# Designing a nanobody against a Caudoviricetes homing endonuclease

The target, a homing endonuclease from Caudoviricetes: MQYFPVWITEKHLVYPDGRVWSEARQIFLKPVISKSSGYWFIGNHVTKLVGGSGTVHRILCHCFKGGIPPGMVVDHKDGDKTNNALENLEVITHAENTKRAYEKGLAKGRPGETNSMAKLTADQAHQAFEMMVNGSDNETIASTFNIHPRYVSLMRHGKRWKAVYDKFTSIPRSNKPDGFKEKFLKYLEMKDTHTNREIAKTVNVDPSTISRWRSGETRQG

The starting nanobody, numbered sequentially along its chain: QVQLVESGGGLVQAGGSLRLSCTASGRTSGIFGMAWFRQAPGKEREFLATVSWIAGTTYYMDSVKGRFTISRDKGKNTVYLQMDSLKPEDTAVYYCTAYSLSSTIDYYWGQGTQVTVSS

Here is the predicted structure of the unmutated complex.
């Protein structure tokens, strides 16, 4: 479906890229990231006719995704609240959004804290890097320090806690093959509907790898 | 449900002018805005201009600003595209679209009208 700029009020023109033109002010409105939610916010005056919060993702879904019916919310498919590309947005039920957030490790319902920017002490950061050197995976480290697995990945790449990171001579980028997370997520999508050979071909791994993944899931549950 | 019918297309010499019309019928009371698009052979559909329905506020893409003028007549449920200083590269099928605004936005498309600009 081709998208085009549309009026969401008599004075506001919304572009598919998320920009909002104010005819009255003759400028593009400047969004800000809400400290409480982490979403880009423009203003509730922009959504006055369609209802709800004036966040960029809601504005875009009202204009280009068929609206946001009662009982539904907007999901950022990649989990990045600031990425409002239209292909990254989907209008889904609250139940499905909660399920997807839990699967991505973003939901507060897990034991421990949910803020991915939760502060570590320097001592905790050092311990996290020690766990990395000793072969712990991101999920184990994230659980241990009550931080998001994405934050652990940033630490592995020297993008967080650089001063502490630099004290280690070898921080493994992952304790798993390159691209493992993406391949494993694709496997989870396919495991109940496809054979090991089909999955192995799709994610470019040996079929024995798929067998090992299935074995781990069976023992867990 | 809204139906849109474009008219006014045809063959014109370069430098000439055409006026396209698009008339809405059916459940038109909810229309909030209308727009013009075009699609040249082998190219993506290109947005040209839009008008808000109640206030008549207009917006143009830079590619047509100054040459094309969008307007509307609420009494006739019609939007117009006045095209001046036409060039061979303006050759395309021109589409009208409309949308209604409520708790959701519903979109409607016309069938298109051919504009051919000879050199």
């Amino acid at each position: 479906m081709q998208y085009f700029p549309v009026w969401i009020t008599e004075k506001h023109l919304v572009y598919p890229d998320g920009r909002v033109w104010s005819e009255a002010r003759q400028i593009f409105l400047k969004p800000v990231i809400s400290k409480s939610s982490g979403y880009w916010f423009i203003g509730n005056h922009v959504t006055k006719l369609v209802g709800g919060s004036g966040t960029v993702h809601r504005i875009l879904c009202h204009c280009f995704k068929g609206g946001i019916p009662p009982g539904m919310v907007v999901d950022h498919k990649d989990g990045d609240k600031t990425n409002n590309a239209l292909e990254n947005l989907e209008v889904i039920t609250h139940a499905e959004n909660t399920k997807r957030a839990y699967e991505k490790g973003l939901a507060k319902g897990r034991p421990g804290e949910t803020n991915s920017m939760a502060k570590l002490t320097a001592d905790q950061a050092h311990q996290a890097f020690e766990m990395m050197v000793n072969g712990s995976d991101n999920e184990t480290i994230a659980s241990t320090f009550n931080i998001h697995p994405r934050y652990v990945s940033l630490m592995r790449h020297g993008k967080r806690w650089k001063a502490v990171y630099d004290k280690f001579t070898s921080i493994p980028r992952s304790n798993k093959p390159d691209g493992f997370k993406e391949k494993f997520l694709k496997y989870l999508e396919m495991k109940d509907t496809h054979t090991n050979r089909e999955i192995a071909k799709t994610v470019n791994v040996d079929p024995s790898t798929i067998s090992r993944w299935r074995s781990g899931e069976t023992r867990q549950g | 449900q809204v139906q849109l019918v474009e008219s006014g297309g045809g063959l014109v010499q370069a430098g000439g002018s055409l006026r396209l019309s698009c008339t809405a019928s059916g459940r038109t009371s909810g229309i909030f805005g209308m727009a013009w698009f075009r699609q040249a052979p082998g190219k993506e559909r290109e947005f040209l201009a839009t008008v808000s329905w109640i206030a008549g506020t207009t917006y143009y893409m830079d590619s047509v600003k100054g040459r094309f003028t969008i307007s509307r007549d609420k009494g006739k449920n019609t939007v117009y595209l006045q095209m001046d200083s036409l060039k061979p590269e303006d050759t395309a099928v021109y589409y009208c679209t409309a949308y209604s605004l409520s708790s959701t936005i519903d979109y409607y498309w016309g069938q298109g009208t051919q504009v051919t600009v000879s050199s």

All structures and binding effects described here are computed predictions, not measurements.

## Trial 1

Would S52N, I54S, A55S and T57S together make the starting design a worse binder or a better one?

Prediction: Better. In CDR2, N52 trades serine's hydrogen bond with target E10 for one to the backbone of target T9. The smaller S54 nearly leaves E10, S55 bonds to its backbone, and S57 stays against target W7 and E23. The replacements share the credit and go forward as the template, the best design so far.

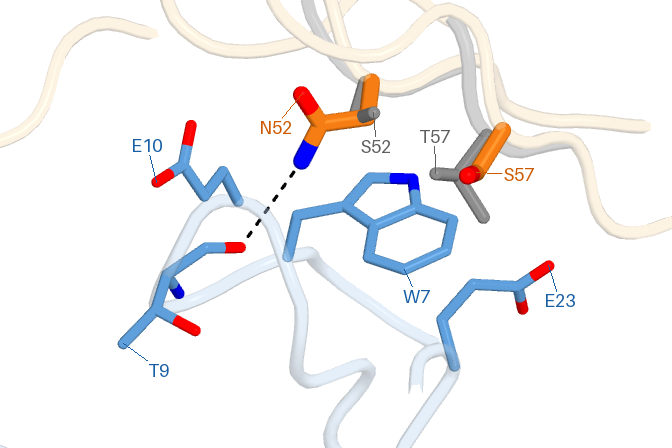
T57S and S52N near target W7, T9, E10 and E23, with the old binder overlaid on the new pose, old side chains gray, new ones orange and target residues blue. These views use one predicted model apiece and draw its polar contacts as dashes; some don't hold up in repeat predictions, and the text doesn't count them.

## Trial 2

True or false: V51Q strengthens the template's predicted binding.

Prediction: False; binding is essentially unchanged. Valine and glutamine alike only graze target W7, which may explain why polarity matters little here. The template keeps V51.

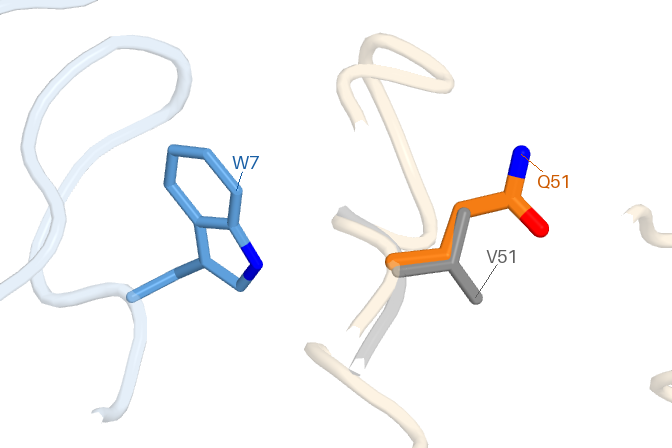
V51Q beside target W7.

## Trial 3

If the S57T variant were made, would it lose grip on the target?

Prediction: Yes, its grip would loosen. This reversal isolates part of trial 1 and supports keeping serine. Both side chains touch target W7 and E23, and binder Y59 even regains a hydrogen bond to target Y15, so the contacts leave the loss unexplained.

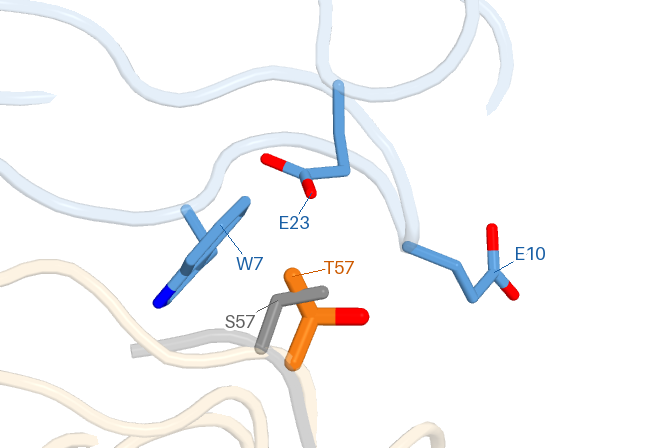
S57T with target W7, E10 and E23.

## Trial 4

Hypothetically, would N52D make binding worse or better?

Prediction: Far worse. Binder N52 lies against target W7 and E10 and bonds to the T9 backbone, while the variant cannot be placed reliably. Aspartate lacks the amide's hydrogen-bond donor and may be repelled by E10.

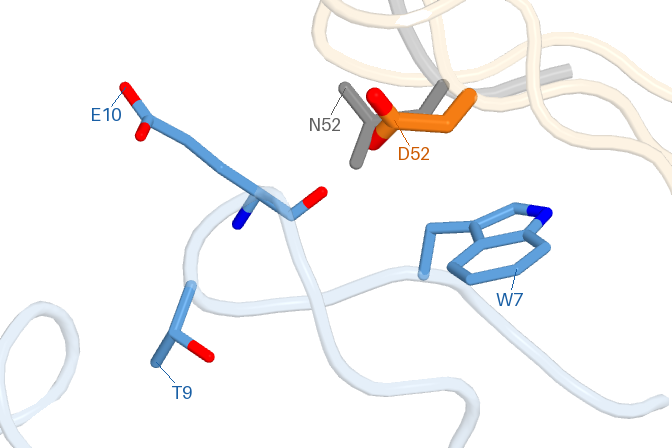
N52D with target W7, T9 and E10.

## Trial 5

True or false: D106Q improves modelled binding.

Prediction: False; binding stays about the same. Neither residue at this CDR3 position keeps in touch with the target. Binder T97 and Y99 gain contact with target F4 to no evident benefit, and D106 stays.

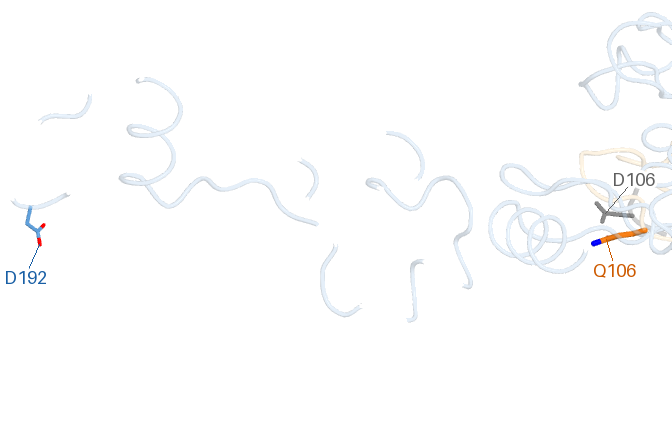
D106Q with target D192.

## Trial 6

Would a T58H variant lose its hold on the target?

Prediction: No, its hold stays about the same. Threonine skims target W7, and histidine skims E23 as well. Binder T50 and Y59 gain hydrogen bonds to target W7 and Y15, but Y59 leaves target P5. The template is unchanged.

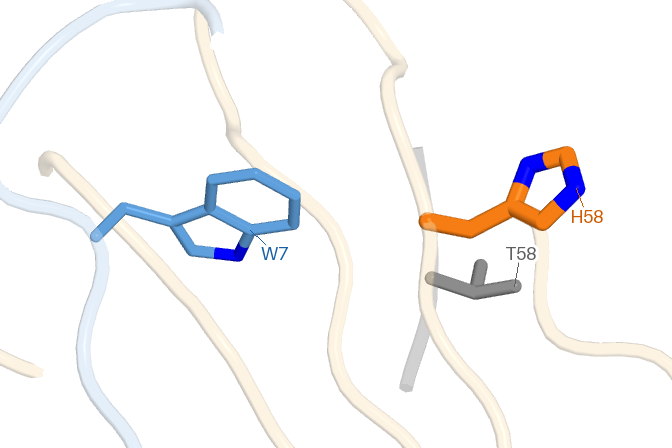
T58H beside target W7.

## Trial 7

Would combining V51I, N52R, Y59F and T104M make binding worse or better?

Prediction: Far worse. Binder R52 forms a salt bridge with target E10 but gives up the bond to the T9 backbone. F59 loses target P5, M104 largely withdraws from target G66 and G67, and I51 remains peripheral. No single replacement can be blamed, but the salt bridge does not rescue the set.

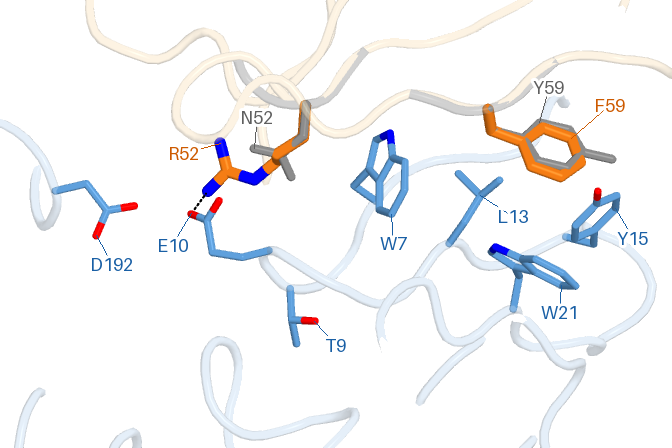
N52R and Y59F, old binder overlaid on the new pose, with target W7, T9, E10, L13 and Y15.

## Trial 8

True or false: F32Y, L101R, D106N and Y107F together strengthen predicted binding.

Prediction: False; binding gets weaker. Binder Y32 loses target L49, and R101 brings a charge to where leucine met the hydrophobic target residues I8, L49 and V50, though it bonds to the I8 backbone. Lacking a hydroxyl, F107 drops the bond to the backbone of target C63, while N106 stays out of contact. Any of these losses could contribute.

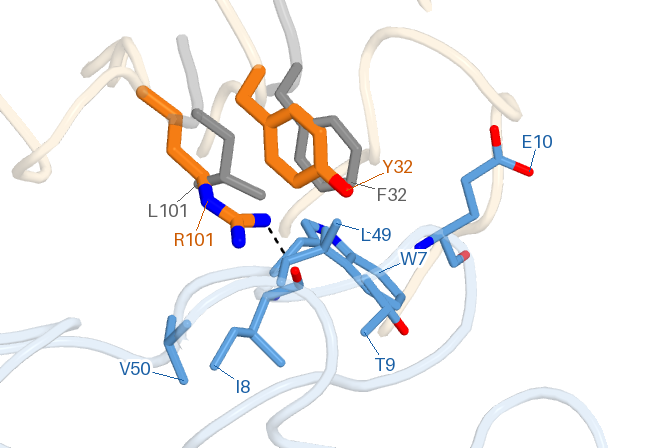
F32Y and L101R with target W7, I8, T9, L49 and V50.

## Trial 9

If the T58L variant were made, would its grip loosen?

Prediction: No, its grip is much the same. Leucine, like threonine, only brushes target W7. Together with trial 6, this suggests a tolerant position at the rim of the interface. The template keeps T58.

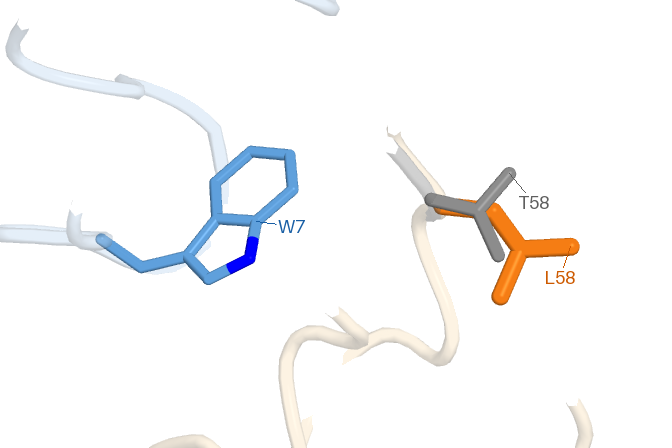
T58L beside target W7.

## Trial 10

Hypothetically, would N52Y, Y59L, I105N and Y107L make this binder worse or better?

Prediction: Far worse. In the template, N52 and Y107 bond to the target backbone at T9 and C63, Y59 rests on target P5, L13 and Y15, and I105 meets C63. The variant has no dependable pose, so we cannot tell which replacement hurts most.

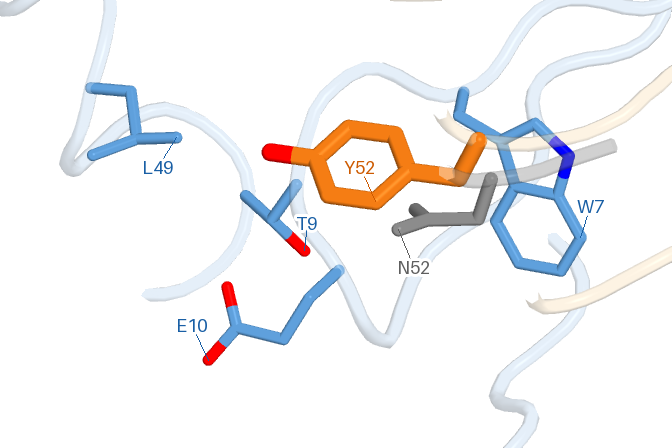
N52Y with target W7, T9, E10 and L49.

## Trial 11

True or false: F32L strengthens computed binding.

Prediction: True, binding improves greatly. In CDR1, phenylalanine presses against target W7, I8, T9 and L49, whereas leucine hardly reaches that surface. Binder Y99 gains contact with target F4 and W7, and A35 with F4, although L101 loses target I8. Perhaps the smaller side chain lets its neighbours settle more closely. This design becomes the template.

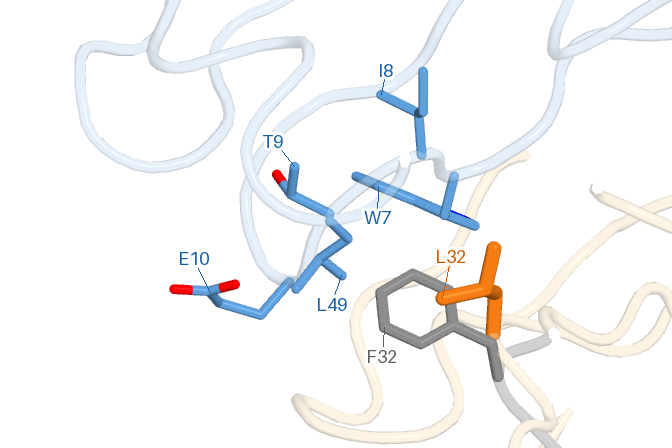
F32L with target W7, I8, T9, E10 and L49.

## Trial 12

Would an N52M variant lose grip on the target?

Prediction: Yes, its grip would loosen sharply. Methionine still touches target W7 and E10, but cannot reproduce the bonds that N52 now makes to the backbone of target T9 and E10. Filling the space is apparently not enough.

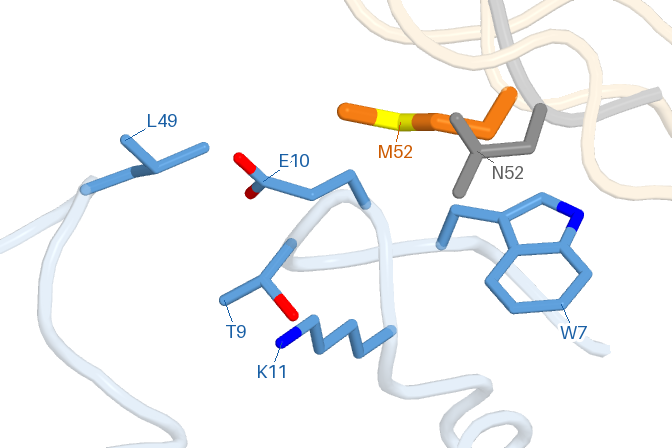
N52M with target W7, T9, E10 and K11.

## Trial 13

Would Y107N make binding worse or better?

Prediction: Far worse. This CDR3 tyrosine lies against target F4, V6 and C63 and bonds to the C63 backbone. Asparagine, probably too short, holds none of these contacts. Binder S55 also loses its bond to target E10, and I105 its contact with C63.

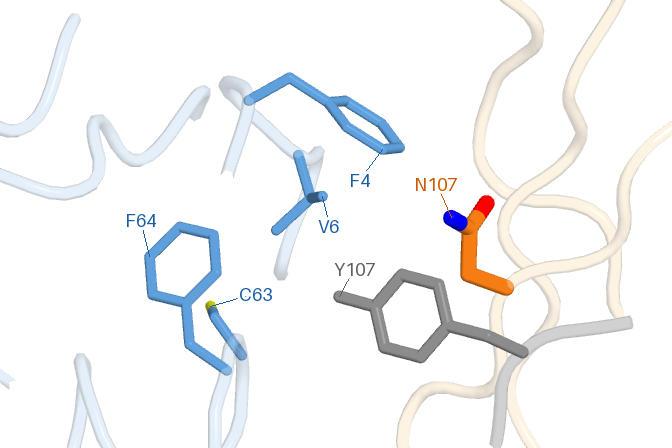
Y107N with target F4, V6, C63 and F64.

## Trial 14

True or false: N52D strengthens predicted binding now that the template carries L32.

Prediction: False; binding gets weaker. Binder D52 keeps target W7 but bonds to the backbone of target K11 instead of T9 and E10, and S55 loses its E10 bond too. Again, an acid seems a poor substitute for the neutral amide.

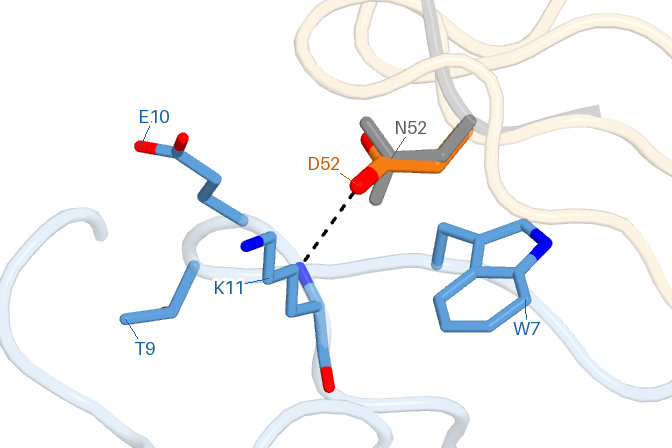
N52D with target W7, T9, E10 and K11.

## Trial 15

With S57Y, Y59V, Y99E and T104L, would the binder lose grip?

Prediction: Yes, its grip would slacken. Binder Y57 adds contact with target W21 and L104 keeps target G67, but V59 loses target P5 and Y15, and E99 loses target F4. The pose shifts, and N52 loses its bond to target T9. Removing aromatic rings is a plausible cause, though no replacement is isolated.

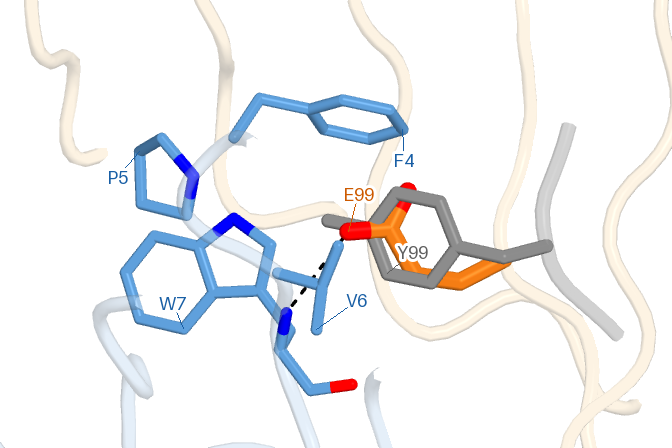
Y99E with target F4, P5, V6 and W7.

## Trial 16

Hypothetically, would S100I make binding worse or better?

Prediction: Better. Neither serine nor isoleucine at this CDR3 position touches the target consistently, so contacts do not explain the gain. The branched side chain might steady the loop between binder Y99 and L101. I100 joins the template.

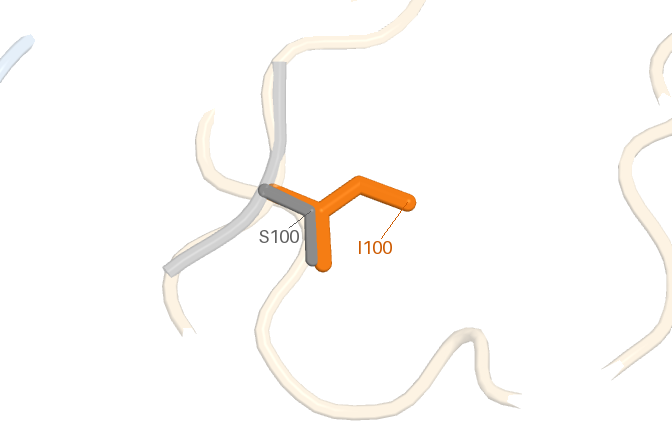
S100I, old binder overlaid on the new pose, with no target residue near enough to draw.

## Trial 17

True or false: S55R, Y99W, D106K and Y107W together strengthen modelled binding.

Prediction: False; binding gets much weaker. Binder R55 keeps its backbone bond to target E10 but sits near the like-charged target K11, and W107 loses the bond to target C63. W99 preserves tyrosine's contacts, and K106 makes no lasting ones. The pose shifts, and N52 loses its bond to target T9. Repulsion and added bulk may both contribute.

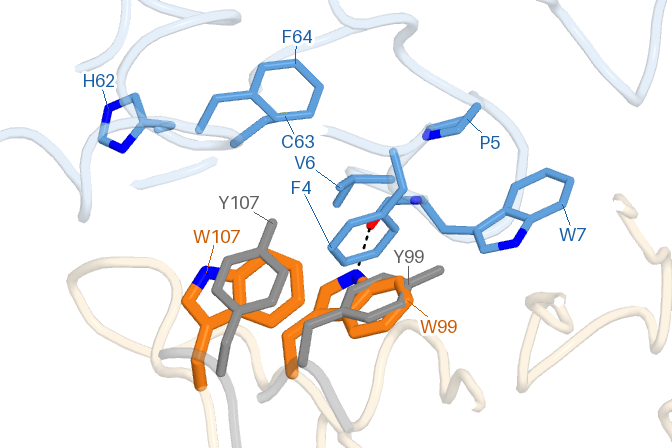
Y99W and Y107W with target F4, V6, W7 and C63.

## Trial 18

If the S102T variant were made, would its hold weaken?

Prediction: No, its hold is essentially unchanged. Neither side chain engages the target steadily, and a new contact between binder T104 and target G66 brings no clear benefit. S102 stays.

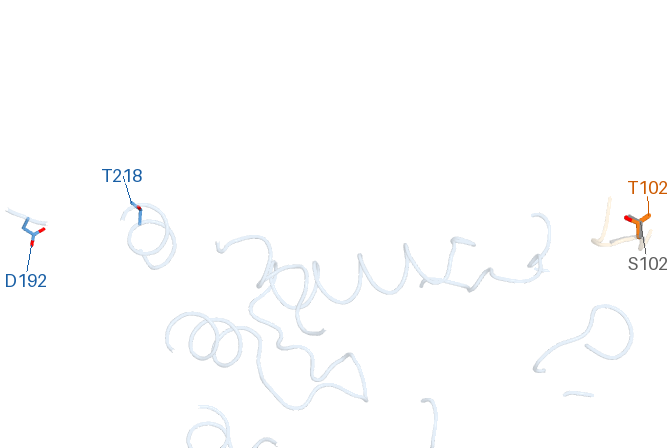
S102T with target D192 and T218.

## What does this target want from a binder?

The best design comes from trial 16. It carries F32L, S52N, I54S, A55S, T57S and S100I, has a confidently modelled interface, and is predicted to bind far better than the starting nanobody.

Its sequence: QVQLVESGGGLVQAGGSLRLSCTASGRTSGILGMAWFRQAPGKEREFLATVNWSSGSTYYMDSVKGRFTISRDKGKNTVYLQMDSLKPEDTAVYYCTAYILSSTIDYYWGQGTQVTVSS

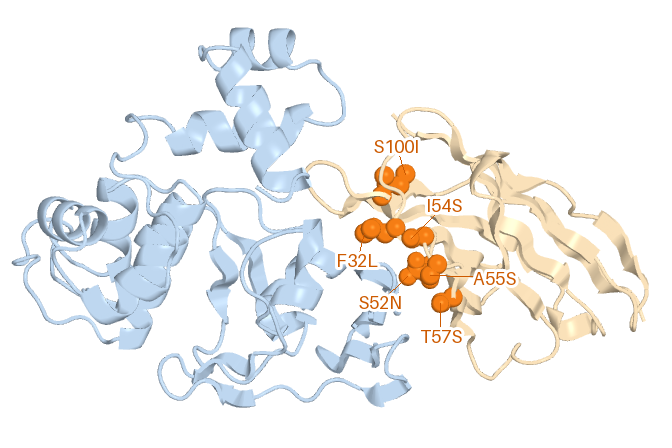
The whole final complex, with the target pale blue, the binder pale orange and side chains that differ from the start as orange spheres.

The predictions favor a largely aromatic surface over the target's stretch from F4 to W7, supplied by binder F37, F47, Y59, Y99 and Y107. They also favor hydrogen bonds to the target backbone, from N52 to T9 and E10, from S55 to E10, from Y99 to W7 and from Y107 to C63.

Single replacements give the clearest predicted preferences: a neutral amide at binder position 52, tyrosine at 107, leucine over phenylalanine at 32, serine over threonine at 57, and isoleucine over serine at 100. Support for the tyrosines at 59 and 99 is less direct, since they change only in combinations. Positions 51, 58, 102 and 106 tolerate the single replacements tried.

The predictions argue against aspartate or methionine at 52 and against shortening 107 to asparagine. More tentatively, they disfavor arginine or tyrosine at 52, a positive charge beside target K11, and rings at 107 that give up the bond to target C63.